# Tuning a minibinder against a transmembrane protein

The target is a transmembrane protein, possibly just one domain of it.

Target sequence: MFNSAASTATLLLTAAALLACTPAYDWRTIQNNDDAYEVTFPAKPRSDARDIDVAGKPMRMKMQMAEAGDAVFAVGTVDLPDDDPATQRAALDFLQQGLARNLNAAPAAHPVDIDVAAGGRLSGTEISVRGTSGTSGTGADGQKSQARQIRARFIAKGTHAYQIAIVSTKVPPPDQIDQFFSSFKLF

Starting minibinder: NVDDDVEYIKKKLSKEDLRWALVFGGAVPPEIKEEYKKYNGEDVDDEEKFQKMVISLADETLKELL

Predicted complex (target, then binder):
Amino acid sequence: MFNSAASTATLLLTAAALLACTPAYDWRTIQNNDDAYEVTFPAKPRSDARDIDVAGKPMRMKMQMAEAGDAVFAVGTVDLPDDDPATQRAALDFLQQGLARNLNAAPAAHPVDIDVAAGGRLSGTEISVRGTSGTSGTGADGQKSQARQIRARFIAKGTHAYQIAIVSTKVPPPDQIDQFFSSFKLF
Amino acid sequence: NVDDDVEYIKKKLSKEDLRWALVFGGAVPPEIKEEYKKYNGEDVDDEEKFQKMVISLADETLKELL
Repeated sequence: MFNSAASTATLLLTAAALLACTPAYDWRTIQNNDDAYEVTFPAKPRSDARDIDVAGKPMRMKMQMAEAGDAVFAVGTVDLPDDDPATQRAALDFLQQGLARNLNAAPAAHPVDIDVAAGGRLSGTEISVRGTSGTSGTGADGQKSQARQIRARFIAKGTHAYQIAIVSTKVPPPDQIDQFFSSFKLF
Repeated sequence: NVDDDVEYIKKKLSKEDLRWALVFGGAVPPEIKEEYKKYNGEDVDDEEKFQKMVISLADETLKELL
């Protein structure tokens, strides 16, 4: 029963293998004061910004994005020209329509509560879409398209409209999905 | 021809452009849409054809990213 040298070597080899691999999900909290949110990403996010056309008006959209497992985790923020509810709705409609076009499936939408860091909650919309995007994976060229799942939340506050999204080829573990979405807080 | 469109536009897009298409759908920079119009020789917007091309790019990008 005392095979300590073999047990020690086995444990060391296992520990070394774990130390040689980056964790699939290395959650860290990101506070984005410029875009007025806090969220937890499963890896160090990239940041980028682009001009987009929303109903004929140019608007700045900013993104933080991280890849982990078989998924992309992203927060997009549209800088609105004002806080008029019509402006907010136009930006949210733009984001939601863009998502719906990406998949050949009817989206499922329902209300969801989004936390405010100072306290309370605001009502947003969650959309889930599952399907093969674009052309079929069984076309003449073989398996080109993949099954893709998108879960996204949409909310506007002040002069910002937000899209919080997970795009994946395999459904992430439910606790990873919950970690991302429940961590999102508006300032 | 979607495959030819994808091949042409990939030469004009950066990795970041592809990530935007993957995550946000129609939120590609307007410059890419204008380049697609030049490639097709059309003055009039064919939004459905453009979106199908963007979706095909997103599928290829997903394979490369994940």

All structures and binding outcomes here are computed predictions, with no affinity measurements behind them.

## 1. Leucine in place of Val54

The binder's Val54, in helix 4, has no steady contact with the target. With leucine there, predicted binding is unchanged. The longer side chain finds no partner either, and the starting design remains the incumbent, the best so far.

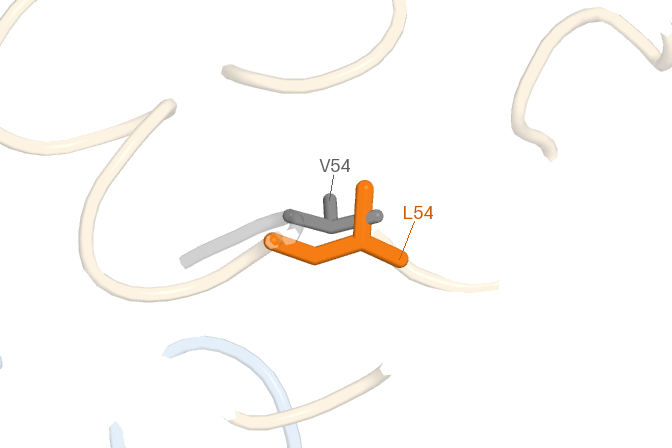
Leucine in place of Val54, with the old side chain gray and the new one orange; target residues would be blue, but none is near enough to draw. Only one of the repeated predictions is pictured each time, with dashes for its possible hydrogen bonds; the text goes by what most predictions agree on, which may be fewer bonds.

## 2. Proline in place of Lys63

Further along helix 4, the binder's Lys63 only grazes target Gln146. The modelled interaction holds steady with proline, and the incumbent stays. Proline gives up that faint contact. It usually disrupts helices, but may do little harm so near the chain's end.

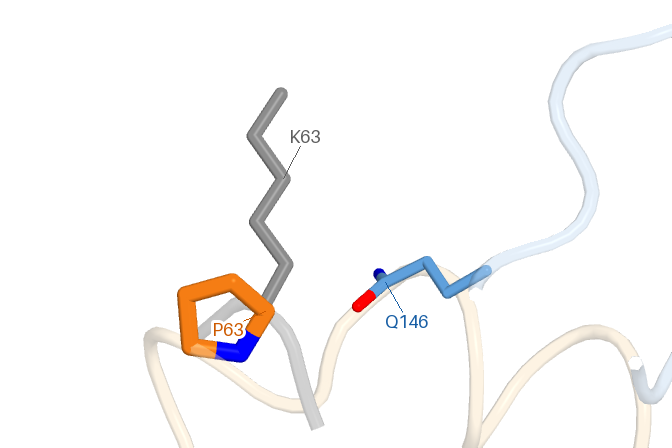
Proline in place of Lys63, with target Gln146.

## 3. Leucine in place of Gly26

Binder Gly26, in helix 3, makes no lasting target contact. Leucine leaves predicted binding unchanged and is not kept. It does settle against Phe94, Gly98 and Arg101 on a target helix, so added contact alone need not bring a benefit.

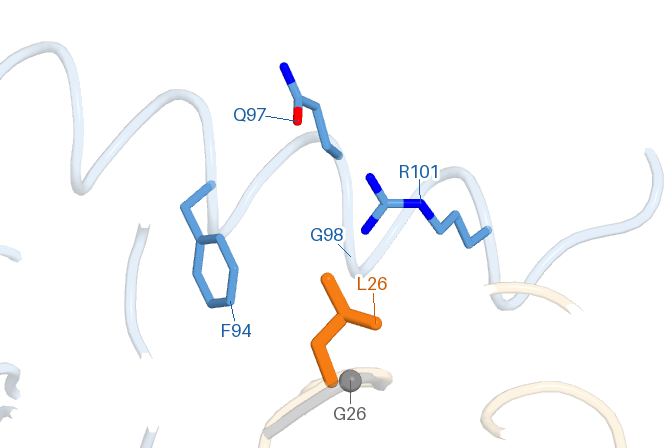
Leucine in place of Gly26, with target Phe94, Gln97, Gly98 and Arg101.

## 4. Lysine in place of Glu47

This mutant reverses the charge of binder Glu47, a helix 4 residue with no steady partner on the target. Predicted binding is unchanged, so glutamate stays. Lysine is equally unengaged, which probably explains why the charge matters little here.

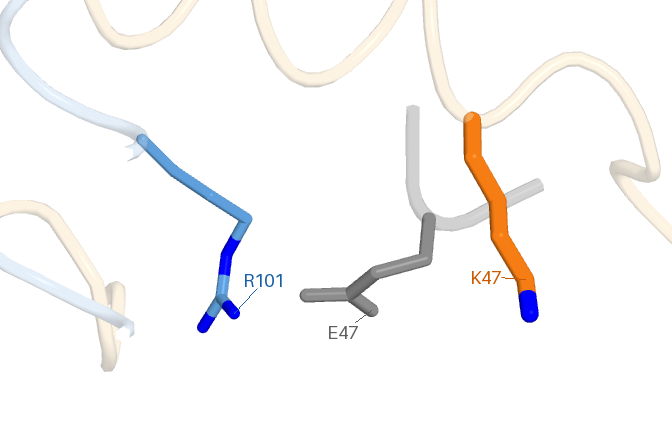
Lysine in place of Glu47, with target Arg101.

## 5. Glutamine in place of Glu16

In helix 2, binder Glu16 brushes the target's Arg46, Asp48 and Arg50. The substitution is expected to leave affinity about the same, and the incumbent stands. Glutamine lightly touches target Asp48 and Met63. It keeps glutamate's size and polarity, suggesting that the charge itself is dispensable.

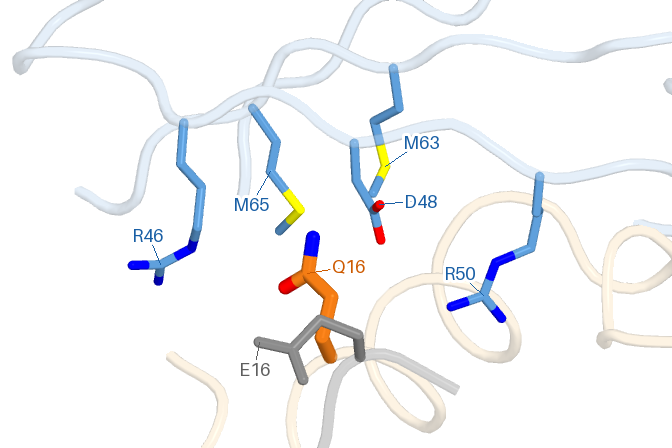
Glutamine in place of Glu16, with target Arg46, Asp48, Arg50, Met63 and Met65.

## 6. Methionine in place of Glu64

The binder's Glu64, near the end of helix 4, has no steady target contact. With methionine, the modelled interaction gets much stronger, and this mutant becomes the incumbent.

Met64 has no steady contact either, so the changes lie elsewhere. Binder Leu22 leaves target Arg148 and gains a backbone hydrogen bond to target Asn102, while binder Ala27 and Phe50 meet target Phe94 and Arg101, respectively. The binder may be sitting differently, but the contacts do not show why methionine would cause that.

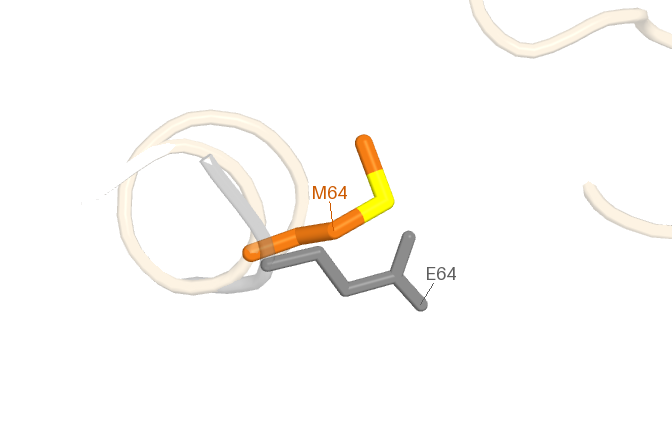
Methionine in place of Glu64, with no target residue near enough to draw.

## 7. Lysine in place of Gly25

Binder Gly25, at the start of helix 3, lies in light contact with target Gly98 and Asn102. Predicted binding is sharply reduced with lysine, and the Met64 design remains the incumbent.

Lysine presses against target Gly98, Arg101 and Asn102, bringing its positive charge close to the arginine's. Next door, binder Phe24 shifts from target Met63, Gly76 and Gln163 toward Ile52 and Phe94. Crowding and charge repulsion probably both contribute.

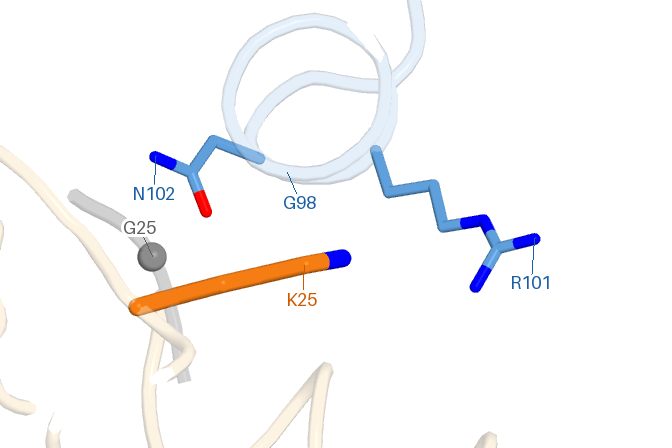
Lysine in place of Gly25, with target Gly98, Arg101 and Asn102.

## 8. Leucine in place of Val54, alongside Met64

In the current incumbent, binder Val54 rests against target Arg101. Leucine here is expected to enhance affinity, and it is carried forward with Met64.

Leu54 keeps the Arg101 contact. Binder Val23 gains target Met65, binder Ala27 gains a backbone hydrogen bond to target Arg50, and binder Ala58 meets target Arg148, though some packing is lost, including that of binder Phe50 on Arg101. Unlike in the first mutant, position 54 now reaches the target, so a longer nonpolar side chain may fit better along the arginine's hydrocarbon stem.

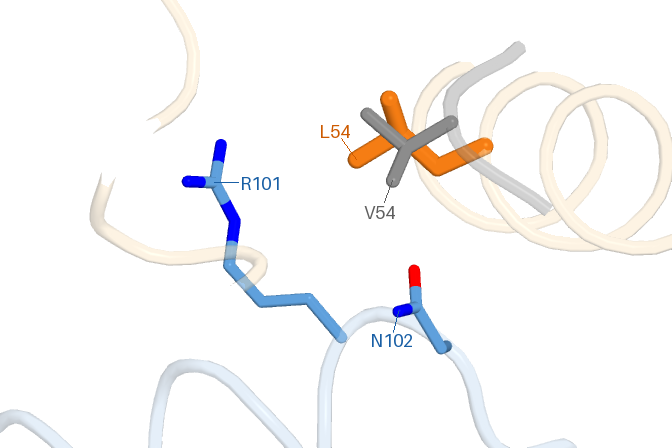
Leucine in place of Val54, with target Arg101 and Asn102.

## 9. Leucine in place of Glu16

Binder Glu16 now just skims target Asp48 and Arg50. The modelled interaction gets far weaker with leucine, which is discarded.

Leu16 lies against target Asp48, while the binder's helix 4 loses contacts with target Leu103, Ser136 and Arg148. Since glutamine was tolerated earlier, this spot may need polarity more than charge: leucine cannot hydrogen bond with the aspartate or the water around it.

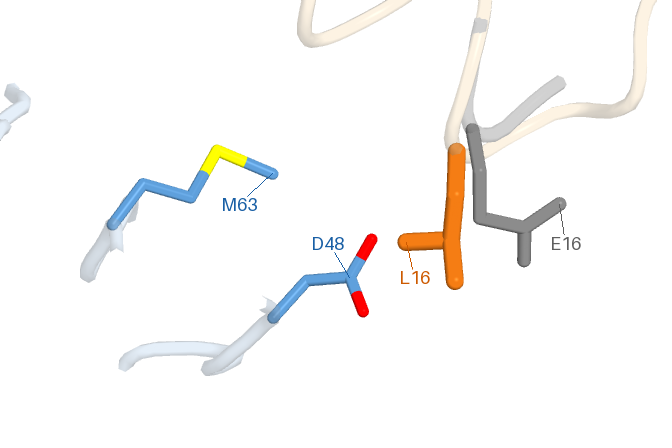
Leucine in place of Glu16, with target Asp48 and Met63.

## 10. Valine in place of Ser56

The binder's Ser56, in helix 4, has no consistent target partner. Valine is expected to reduce affinity, so serine stays.

Valine makes no steady contact either. Binder Ala21 and Leu22 lose backbone hydrogen bonds to target Asn102, and binder Ala27 loses its bond to target Arg50, although binder Leu54 gains one to Asn102. Valine's branched side chain suits helices poorly, so the effect may pass through the binder's own shape.

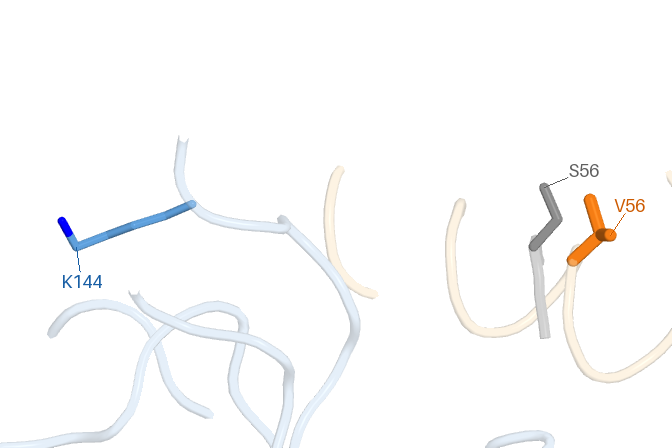
Valine in place of Ser56, with target Lys144.

## 11. Tyrosine in place of Pro29

Binder Pro29, in helix 3, makes only glancing contact with target Arg50. With tyrosine, predicted binding is improved, and Tyr29 joins Leu54 and Met64 in the incumbent.

Tyr29 lies against target Gly98 and Arg101 and hydrogen bonds to the Gly98 backbone. Binder Ala27 and Val28 now pack against target Arg50, and binder Glu31 forms a salt bridge with it, while binder Ile55 loses a backbone hydrogen bond to target Arg148. A flat ring with a polar tip plausibly suits the surface that glycine leaves open, and removing proline may also let helix 3 settle.

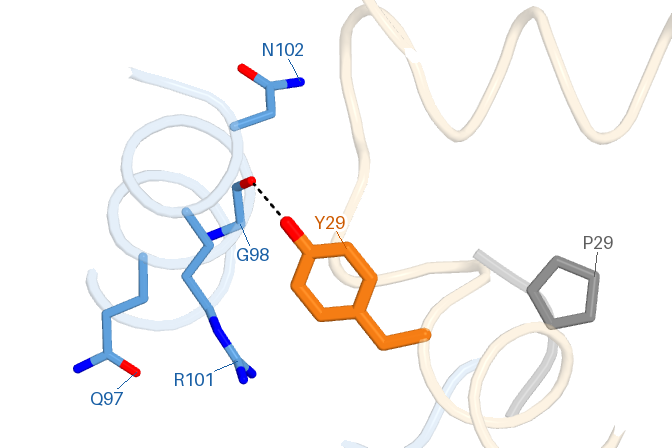
Tyrosine in place of Pro29, with the old binder laid onto the new pose and target Gln97, Gly98, Arg101 and Asn102 drawn.

## 12. Methionine in place of Val23

At the end of helix 2, binder Val23 touches target Met65 and Ala74, with a backbone hydrogen bond to target Gln163. Predicted binding is unchanged by methionine, and valine is retained. The new side chain trades target Met65 for Val72, Ala165 and Val167, keeping Ala74 and the hydrogen bond. This nonpolar patch seems to accept either shape.

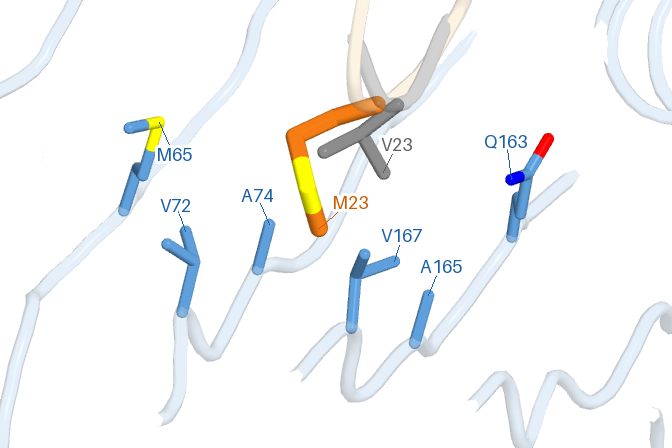
Methionine in place of Val23, with target Met65, Val72, Ala74, Gln163, Ala165 and Val167.

## 13. Glutamate in place of Asp59

Binder Asp59, in helix 4, touches target Gln146 and forms a salt bridge with target Arg148. The modelled interaction stays about as strong with glutamate, leaving the incumbent in place. Glu59 hydrogen bonds to target Ser136 and rests against Arg148 without the salt bridge, apparently an even trade.

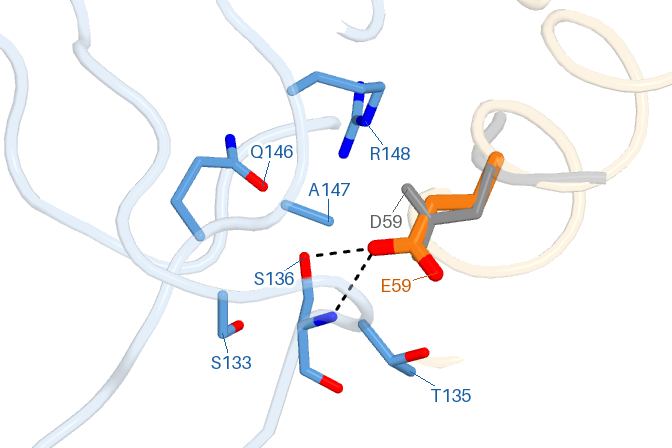
Glutamate in place of Asp59, with target Ser133, Thr135, Ser136, Gln146, Ala147 and Arg148.

## 14. Methionine in place of Phe24

From a binder loop, Phe24 nestles among target Met61, Met63, Ala74, Val75, Gly76 and Gln163. Methionine is expected to have little effect on affinity and is not adopted. It reaches the same residues, suggesting that nonpolar bulk matters more here than an aromatic ring.

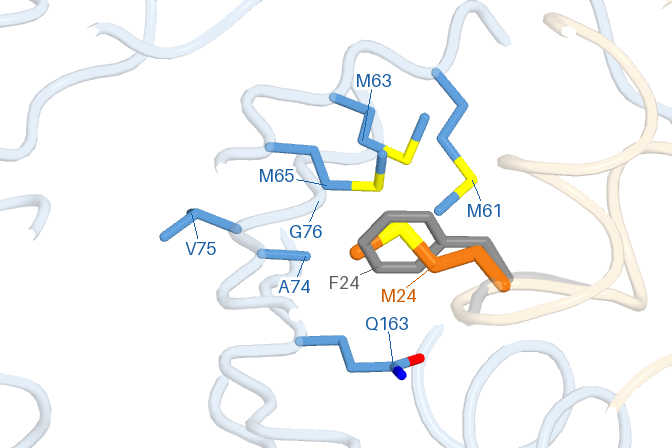
Methionine in place of Phe24, with target Met61, Met63, Met65, Ala74, Val75, Gly76 and Gln163.

## 15. Serine in place of Phe50

In this incumbent, binder Phe50 on helix 4 leans against target Arg101. Predicted binding is reduced with serine, so phenylalanine stays. Serine makes no steady target contact, and binder Tyr29 loses its hydrogen bond to target Gly98. The ring probably helps by covering the arginine and supporting the packing nearby.

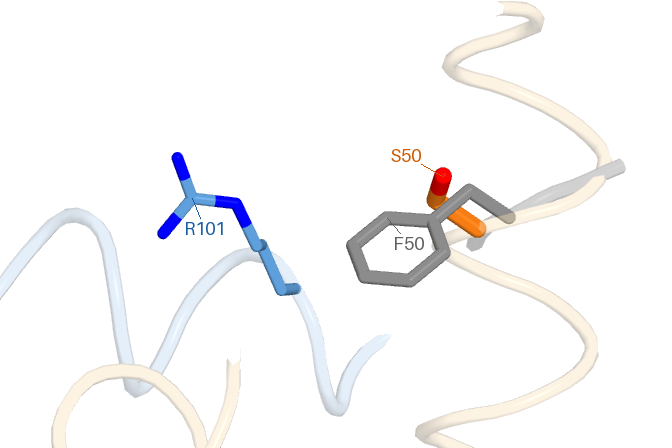
Serine in place of Phe50, with target Arg101.

## The best design and what this target wants

The best design is mutant 11, carrying Tyr29, Leu54 and Met64. Its predicted binding is greatly improved over the start, and its interface is modelled with confidence.

Final sequence: NVDDDVEYIKKKLSKEDLRWALVFGGAVYPEIKEEYKKYNGEDVDDEEKFQKMLISLADETLKMLL

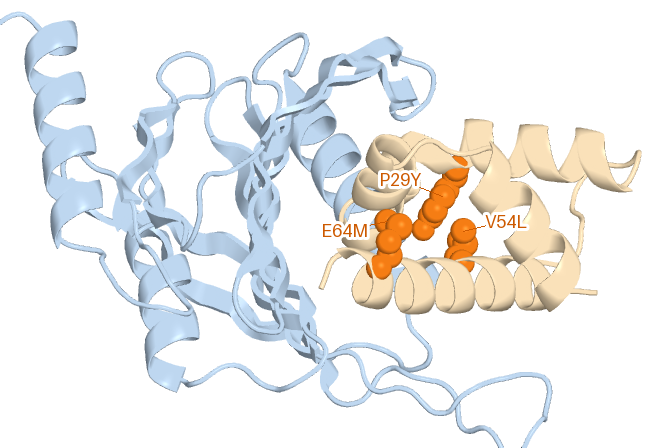
The final complex, with the target pale blue, the binder pale orange and the side chains that differ from the start as orange spheres.

The predictions favor nonpolar side chains at binder positions 23 and 24, against the target strands bearing Met61, Met63, Met65 and Ala74; methionine serves about equally at either. Binder Trp20 covers the neighboring surface and hydrogen bonds to target Asp48. Around it, binder Asp17 and Glu31 pair with target Arg50, and binder Arg19 with target Glu67, though none of these four was varied.

Along the target helix bearing Gly98, Arg101 and Asn102, the models favor substantial packing groups: binder Tyr29, Phe50 and Leu54. Further along the binder's helix 4, either acidic residue suits position 59 near target Arg148, while the untested Leu62 and Leu66 extend the nonpolar contact. Binder Met64 is favored too, apparently indirectly.

The predictions argue against a bulky positive residue at binder position 25, a greasy one in place of a polar one at 16, valine at 56, and shrinking Phe50 to serine.